Target, a lysozyme from Pseudomonadota (possibly a single domain of it): MQNKRNALISLSAAALVAIAWSEGYREHAYDDGIGVQTIGFGTTSGVKAGDKTDPVRALGLLYRDANEMVTQLSRPSCIGDVPVYQHEADAFISLTYNIGASAFCKSTLAKKLKQNPPDYAGACTEILRWNKAGGRALAGLKKRRQQEYELCTYGDNK

Starting design, a 66-residue minibinder: NMTAREGLKKMFRIALKIKRRGELRAAAGIEEDPDEDWDLALDVDIPEEEVDERFADFLDETGLLN

Modelled complex:
Amino acid sequence: MQNKRNALISLSAAALVAIAWSEGYREHAYDDGIGVQTIGFGTTSGVKAGDKTDPVRALGLLYRDANEMVTQLSRPSCIGDVPVYQHEADAFISLTYNIGASAFCKSTLAKKLKQNPPDYAGACTEILRWNKAGGRALAGLKKRRQQEYELCTYGDNK
Amino acid sequence: NMTAREGLKKMFRIALKIKRRGELRAAAGIEEDPDEDWDLALDVDIPEEEVDERFADFLDETGLLN
């Protein structure tokens, strides 16, 4: 069991499962409610109306996209120099997959992680603020944020 | 903690179950329902040896853990 935070961010099984479960699976392209064509396990890159996928292809794209989020988070301009526990990283990767790396890296959450010393509890709490789409609070986003918050703080109480 | 490889394999198994269920339904003449909840496929059984073999092929074809 890891007893120390580590600045090396890595993609874990827990993050992959959390993302896939929260995104669900759709075989045919759909509008995500704010005009973004989406397919599979939440893939949006290159997706056009009428596109069709299959579960194995969608999984490959999920894995590729999740690793891209790890790459983005790992930049020094984001949080790449901030030591974190794996369960904290899992929560941040899951959130980033949903809201995008630009939003995450500019967030108050990221700023709290970059304080000296880092404000980890405050950072986890900031997850809960990302509960709106198109200016409206959504129950599904609230539930997802709560799950990500619990993941972020899970190892803190063991 | 489960590694990314272990997590990917777990998700791959689920993806295979979804695909297998669709194949079984098509063979039975049941039309596709695009709104059906994908977790219904969790009841489909796929032998672990088959999952292992197909997962290895999937990794080779995609290069995802390289």
């Amino acid at each position: 069991m890891q007893n120390k935070r580590n600045a090396l961010i890595s993609l874990s099984a827990a993050a992959l499962v959390a993302i896939a479960w929260s995104e669900g699976y759709r075989e045919h392209a759909y509008d995500d409610g704010i005009g973004v064509q989406t397919i599979g396990f939440g893939t949006t890159s290159g997706v056009k109306a009428g596109d069709k996928t299959d579960p194995v292809r969608a999984l490959g794209l999920l894995y590729r996209d999740a690793n891209e989020m790890v790459t983005q988070l790992s930049r020094p301009s984001c949080i790449g120099d901030v030591p974190v526990y794996q369960h904290e990283a899992d929560a941040f990767i899951s959130l980033t997959y949903n809201i995008g790396a630009s939003a995450f890296c500019k967030s108050t959450l990221a700023k709290k992680l970059k304080q000296n010393p880092p404000d980890y509890a405050g950072a986890c709490t900031e997850i809960l603020r990302w509960n709106k789409a198109g200016g409206r609070a959504l129950a599904g986003l609230k539930k997802r944020r709560q799950q990500e918050y619990e993941l972020c703080t899970y190892g803190d109480n063991k | 903690n489960m590694t990314a490889r272990e997590g990917l394999k777990k998700m791959f198994r689920i993806a295979l179950k979804i695909k297998r269920r669709g194949e079984l339904r098509a063979a039975a003449g049941i039309e596709e329902d695009p709104d059906e909840d994908w977790d219904l496929a969790l009841d489909v059984d796929i032998p672990e040896e088959e999952v292992d073999e197909r997962f290895a092929d999937f990794l080779d074809e995609t290069g995802l853990l390289n």

The site on the target is largely helical. Its helices supply a mostly hydrophobic surface of Ala13, Leu16, Val17, Ala20, Trp21, Pro55, Val56, Leu59, Gly60, Tyr63 and Arg64, and its loops add Leu11, Ser12, Gly24, Tyr25, Arg26, Glu27, His28 and Phe41. All structures and outcomes here are computed, and none is measured in the lab.

Each trial is compared with the parent sequence, meaning the best design so far. At first this is the starting design, which the model cannot place on the target with confidence.

Trial 1 makes the change Ala15Tyr in the binder's first helix, and the model output is impaired binding. A methyl group gives way to a bulky aromatic ring, but neither version has a reliable pose, so contacts cannot explain the loss.

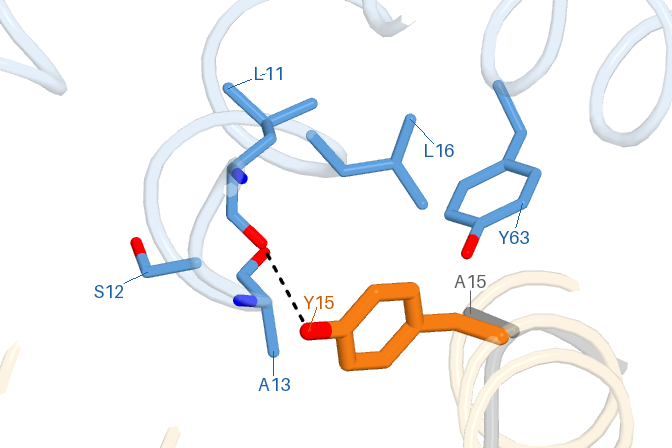
Ala15Tyr near target Leu11, Ser12, Ala13, Leu16 and Tyr63, with the old binder laid onto the new pose, the old side chain gray, the new one orange and target residues blue. In every panel, a dashed line is a polar contact in that particular model; the description keeps to bonds found in a majority of the models.

With Gly7Phe and Trp38Ile in trial 2, predicted binding weakens. The first helix gains a ring and the second loses one. The binder's placement stays uncertain, and the two effects cannot be separated.

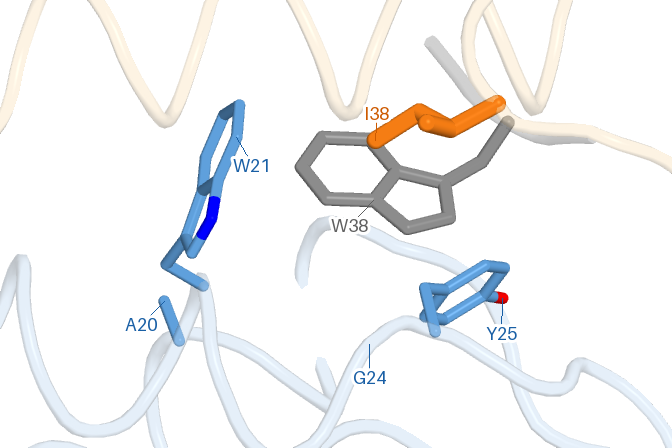
Trp38Ile with target Ala20, Trp21, Gly24 and Tyr25.

In this model, trial 3's Gly7Leu and Trp38Asn appear to leave the binder worse at binding the target. Position 7 again gains hydrophobic bulk, while position 38 becomes small and polar. No dependable pose emerges, and either change could be responsible.

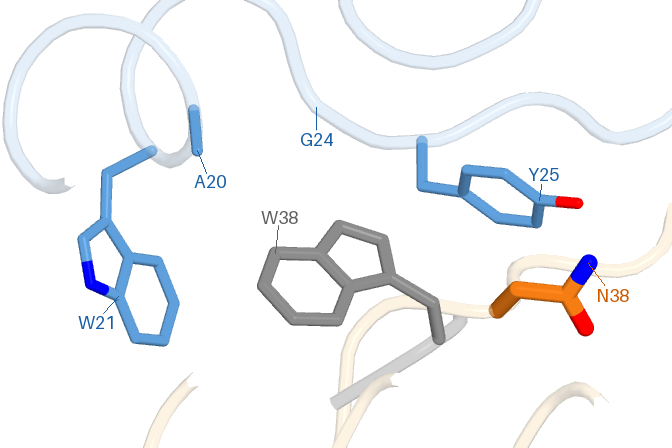
Trp38Asn with target Ala20, Trp21, Gly24 and Tyr25.

On the prediction for trial 4, Trp38Phe alone would make binding weaker. There are no trustworthy contacts to compare, but the result suggests that a smaller aromatic ring cannot stand in for tryptophan's broad indole.

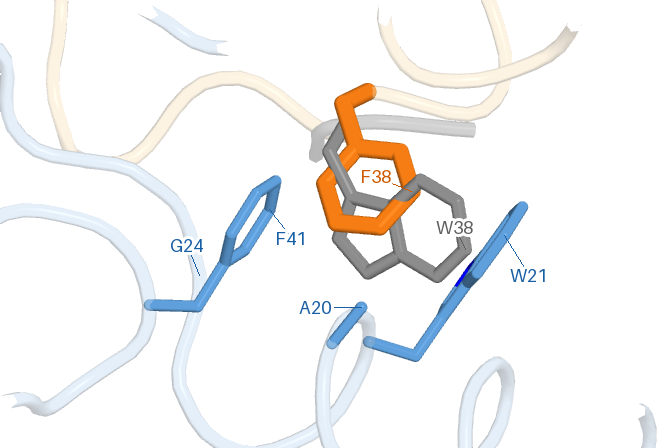
Trp38Phe with target Ala20, Trp21, Gly24 and Phe41, the old binder laid onto the new pose.

Against the target, the Ala15Lys form in trial 5 is predicted to perform worse than the parent sequence. Its pose is also unresolved. Lysine and tyrosine differ chemically but are both much larger than alanine, so size may be the problem at position 15.

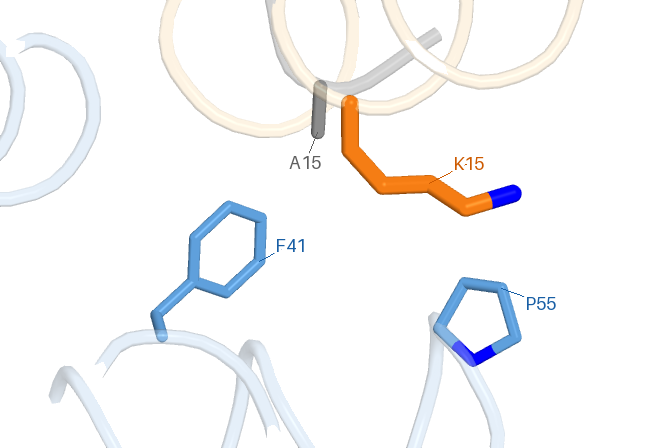
Ala15Lys with target Phe41 and Pro55, the old binder laid onto the new pose.

For the Met11Ile variant in trial 6, the computed strength of binding stays about the same. The model does settle on a pose, with Ile11 in the first helix lying against target Leu16, Val17, Ala20 and Leu59. A branched hydrocarbon seems acceptable on this greasy patch, but it brings no clear gain, and the starting design remains the parent sequence.

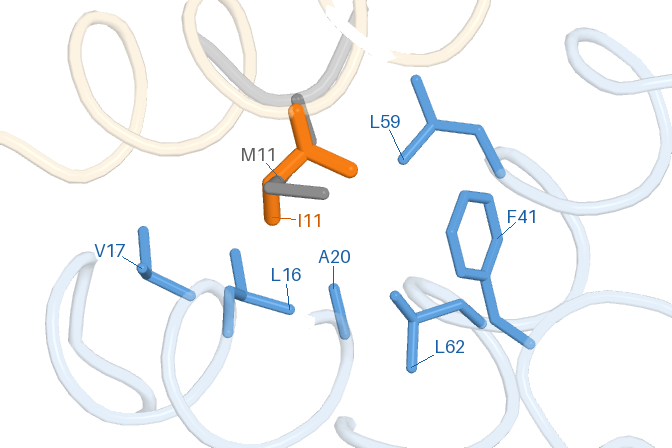
Met11Ile with target Leu16, Val17, Ala20, Phe41, Leu59 and Leu62.

Trial 7 pairs Asp39Thr with Leu42Arg in the second helix, and the model output is improved binding. The binder takes a defined pose in which Thr39 rests against target Trp21 and Arg42 grazes the same residue. Threonine plausibly suits an aromatic neighbor better than a charged aspartate does, although neither change is tested alone. Both enter the parent sequence.

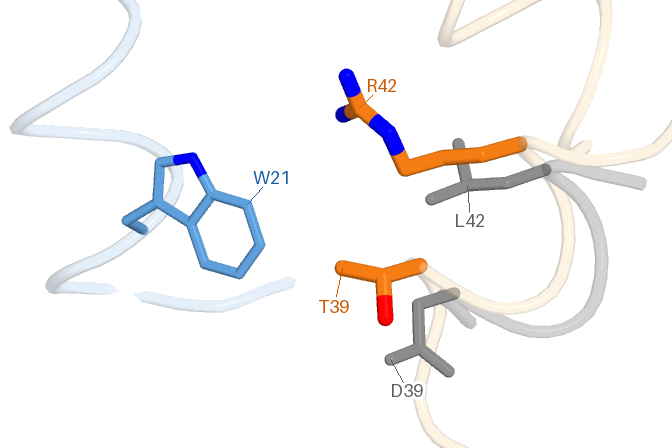
Asp39Thr and Leu42Arg with target Trp21.

With Asp35Pro in trial 8, modelled binding weakens. Asp35, in the loop before the second helix, forms a salt bridge with target Arg26, whereas the proline variant has no reliable placement. Losing the charge pair is a likely cause, and proline's restricted backbone may add to it.

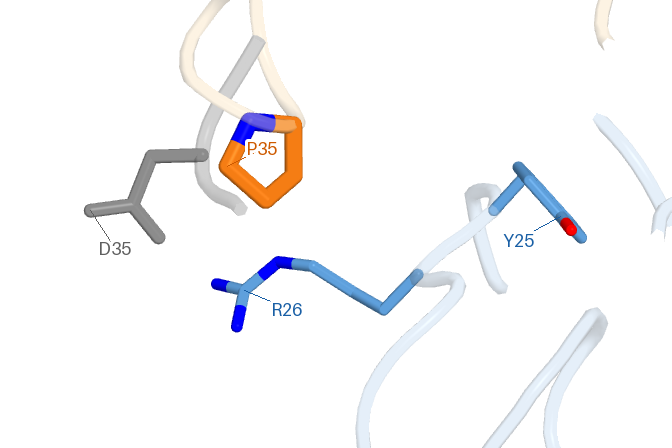
Asp35Pro with target Tyr25 and Arg26, the variant laid onto the earlier design's pose.

In this model, trial 9's Met2Leu and Met11Trp appear to leave the binder far worse at binding. In the parent sequence, Met2 near the N-terminus touches target Ala13, and Met11 sits against target Ala20 and Leu59. The variant loses its defined pose. Tryptophan may be too large for a space that accepts methionine or isoleucine, though Met2Leu could contribute.

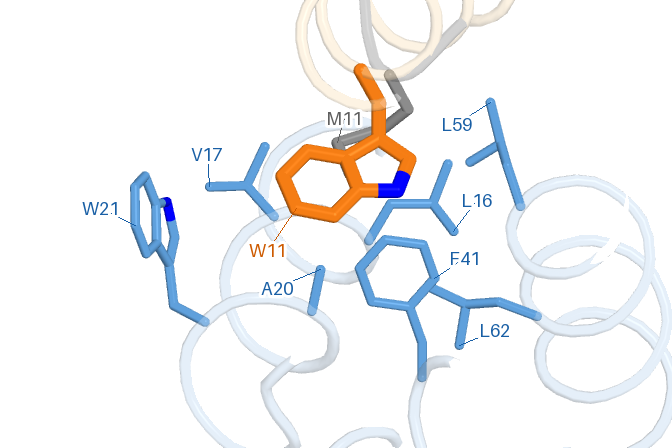
Met11Trp with target Leu16, Val17, Ala20, Trp21, Phe41, Leu59 and Leu62.

On the prediction for trial 10, Met11Thr with Pro34Thr would make binding weaker. The pose again becomes uncertain. Threonine is shorter and more polar than methionine, so it may cover target Ala20 and Leu59 poorly. Pro34 only brushes target Arg26 and His28, but it could help shape the binder's loop, so the loss cannot be assigned to one change.

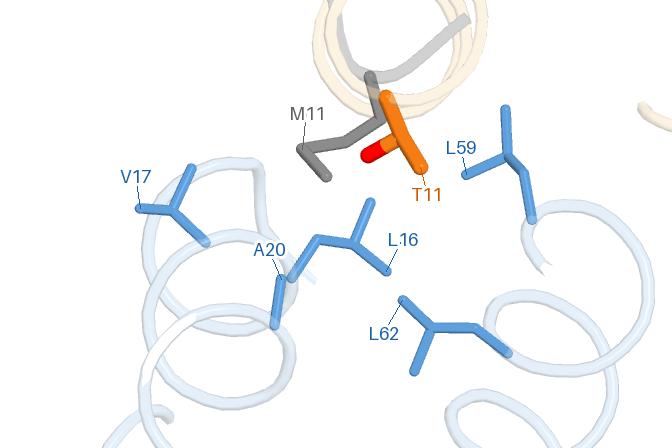
Met11Thr with target Leu16, Val17, Ala20, Leu59 and Leu62, the variant laid onto the earlier design's pose.

Against the target, the Lys10Tyr form in trial 11 is predicted to perform far better than the parent sequence. Lys10, in the first helix, has no consistent partner on the target, while Tyr10 packs against target Val17. The ring probably widens the hydrophobic interface by covering a surface that the flexible, charged lysine leaves open. The change is carried forward.

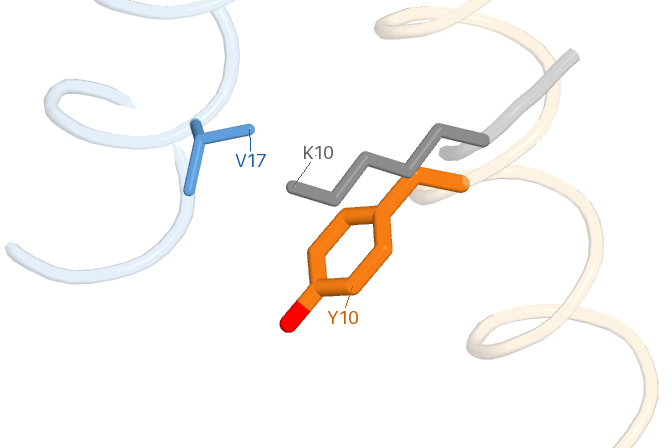
Lys10Tyr with target Val17.

For the Ala4Leu variant in trial 12, the predicted strength of binding grows. Near the start of the first helix, Ala4 scarcely reaches target Leu11 and Tyr63. Leucine settles against both and also meets target Ser12, apparently filling space that a methyl group cannot. Leu4 joins the parent sequence.

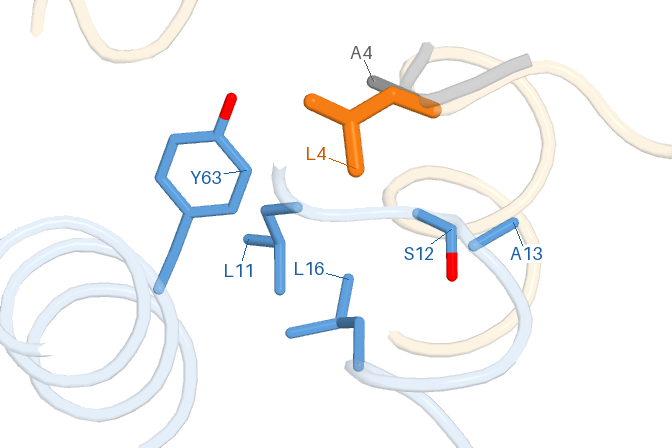
Ala4Leu with target Leu11, Ser12, Ala13, Leu16 and Tyr63.

Trial 13 makes the change Leu4Pro, and the model output is impaired binding. The pose shifts, and position 4 trades its packing against target Leu11, Ser12 and Tyr63 for a glancing contact with target Trp21. Binder Arg42 also loses its packing against that tryptophan. Proline lacks leucine's reach and may alter the start of the helix.

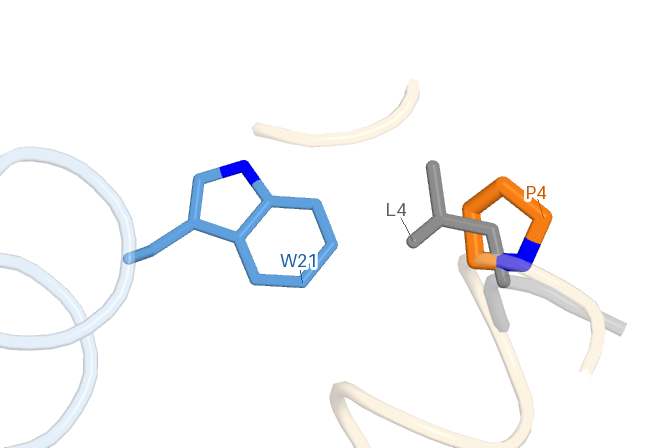
Leu4Pro with target Trp21, the old binder laid onto the new pose.

With Leu8Asn in trial 14, predicted binding weakens sharply. Leu8, in the first helix, nestles among target Leu16, Leu59 and Tyr63. The variant adopts a different pose, in which Asn8 lies against target Trp21 and hydrogen bonds to it. A polar amide is costly to bury among hydrophobic side chains, and the rearrangement suggests that Leu8 is an anchor whose loss the new hydrogen bond cannot offset.

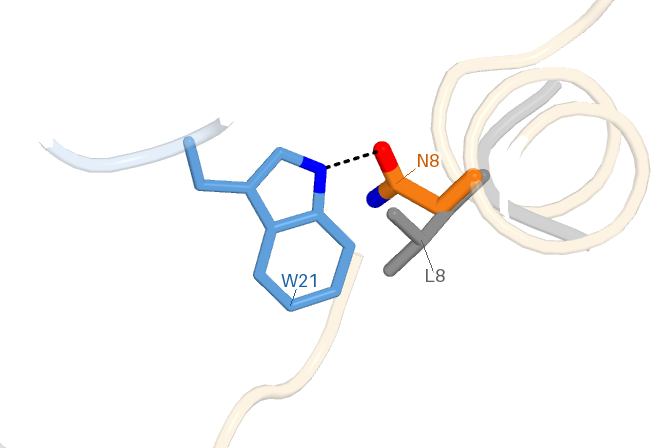
Leu8Asn with target Trp21, the old binder laid onto the new pose.

In this model, trial 15's Ile18Val appears to leave the binder no better or worse at binding. Either residue, late in the first helix, contacts target Tyr25 and Pro55, so isoleucine's extra carbon seems dispensable. A close approach of like charges between binder Glu32 and target Glu27 also disappears, with no net benefit. The parent sequence keeps Ile18.

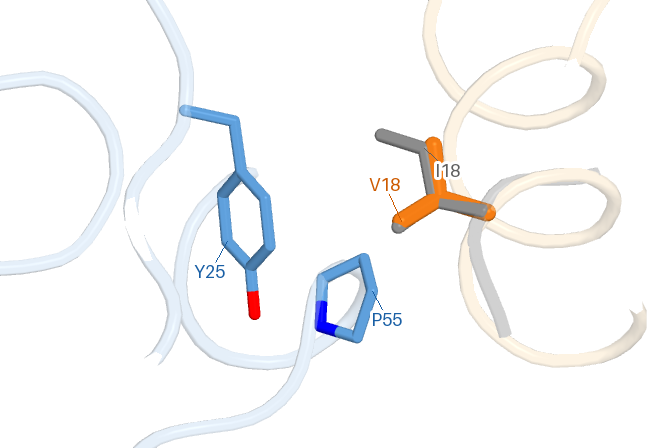
Ile18Val with target Tyr25 and Pro55.

On the prediction for trial 16, Thr62Asp in the third helix would make binding weaker. Both residues form a backbone hydrogen bond to target Arg64. Elsewhere, binder Leu64 gains a backbone hydrogen bond to target Tyr63, while binder Met2 loses contact with target Ala13. These mixed shifts do not clearly explain the result.

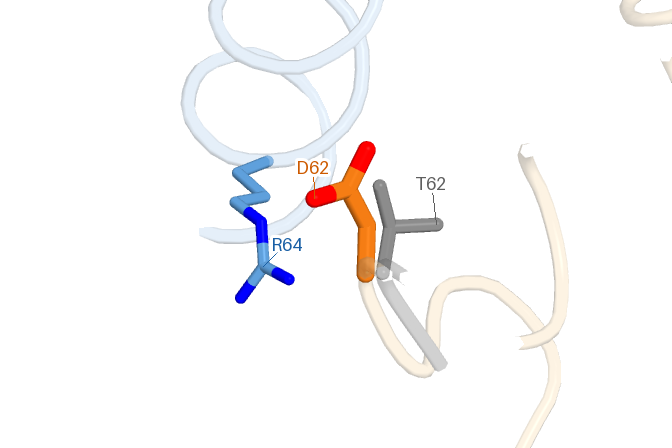
Thr62Asp with target Arg64.

Against the target, the form with Ile14Leu and Glu32Pro in trial 17 is predicted to perform on a par with the parent sequence. Position 14, in the first helix, only skims target Trp21 either way. In the loop, proline removes both Glu32's unfavorable closeness to target Glu27 and its hydrogen bond to target His28, effects that may cancel. Binder Met11 gains contact with target Leu16. Neither change is kept.

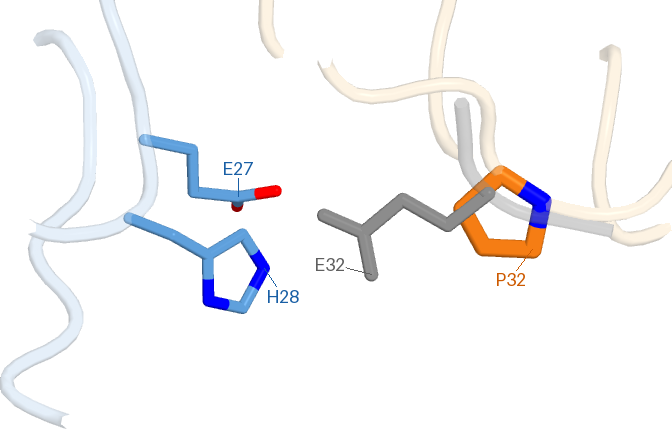
Glu32Pro with target Glu27 and His28.

For the variant with Ala15Leu and Leu65Val in trial 18, the computed strength of binding shrinks greatly. In the parent sequence, Ala15 fits against target Pro55 and Val56, and Leu65 in the binder's tail rests on target Tyr63. The variant cannot be placed reliably. Crowding at position 15 would agree with the tyrosine and lysine results, but shortening Leu65 may also matter.

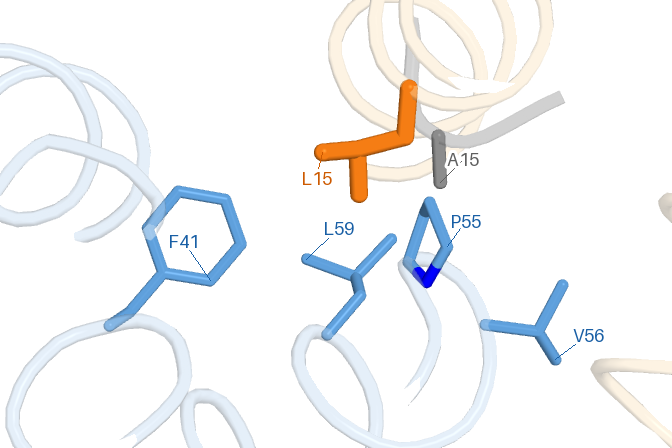
Ala15Leu with target Phe41, Pro55, Val56 and Leu59.

Trial 19 makes the change Trp38Gln, and the model output is impaired binding. Trp38 spreads across target Trp21, Gly24, Tyr25 and Phe41, whereas glutamine makes only faint contact with target Tyr25 and Glu27. Binder Asp37 and Thr39 gain hydrogen bonds to the backbone of target Tyr25, and binder Leu40 replaces Arg42 against target Trp21. These adjustments apparently fail to make up for the indole's broad surface, in keeping with the other replacements at position 38.

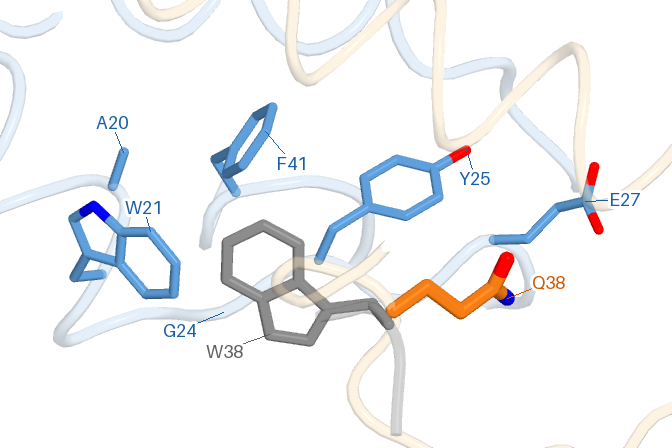
Trp38Gln with target Ala20, Trp21, Gly24, Tyr25, Glu27 and Phe41.

The best design overall comes from trial 12 and carries Ala4Leu, Lys10Tyr, Asp39Thr and Leu42Arg. It is predicted to bind far better than the starting design, and its interface is modelled with confidence.

Final sequence: NMTLREGLKYMFRIALKIKRRGELRAAAGIEEDPDEDWTLARDVDIPEEEVDERFADFLDETGLLN

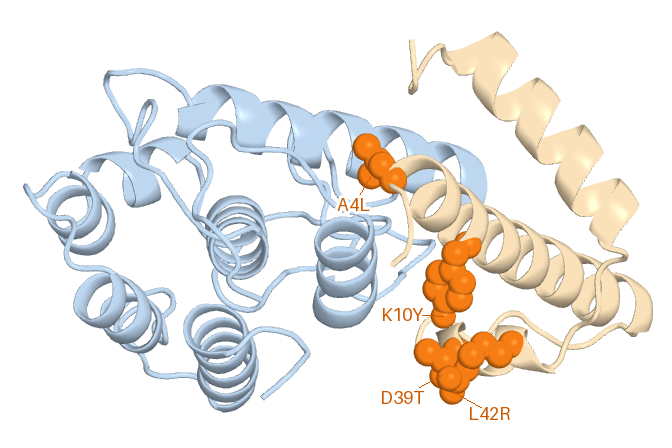
The whole final complex, with the target pale blue, the binder pale orange and the side chains that differ from the start as orange spheres.

For this target, the predictions favor a first helix with a hydrophobic face of carefully matched sizes. Leucine suits position 4, beside target Leu11 and Tyr63, and position 8, among target Leu16, Leu59 and Tyr63. Tyrosine at 10 covers target Val17. Position 11 takes a medium hydrophobic residue such as methionine or isoleucine, position 15 does best as a small alanine against target Pro55 and Val56, and position 18 accepts isoleucine or valine. Binder Phe12 and Phe58 add packing around target Val56, though no trial tests them.

Beyond that helix, the predictions favor tryptophan at 38 among the target's aromatic residues, the Thr39 and Arg42 pair against target Trp21, aspartate at 35 opposite target Arg26, and threonine over aspartate at 62. They disfavor proline at 4 or 35, a polar residue such as asparagine at 8, bulk at 15 and smaller side chains at 38. On the weaker evidence of paired changes, very large or small polar residues at 11 are also best avoided.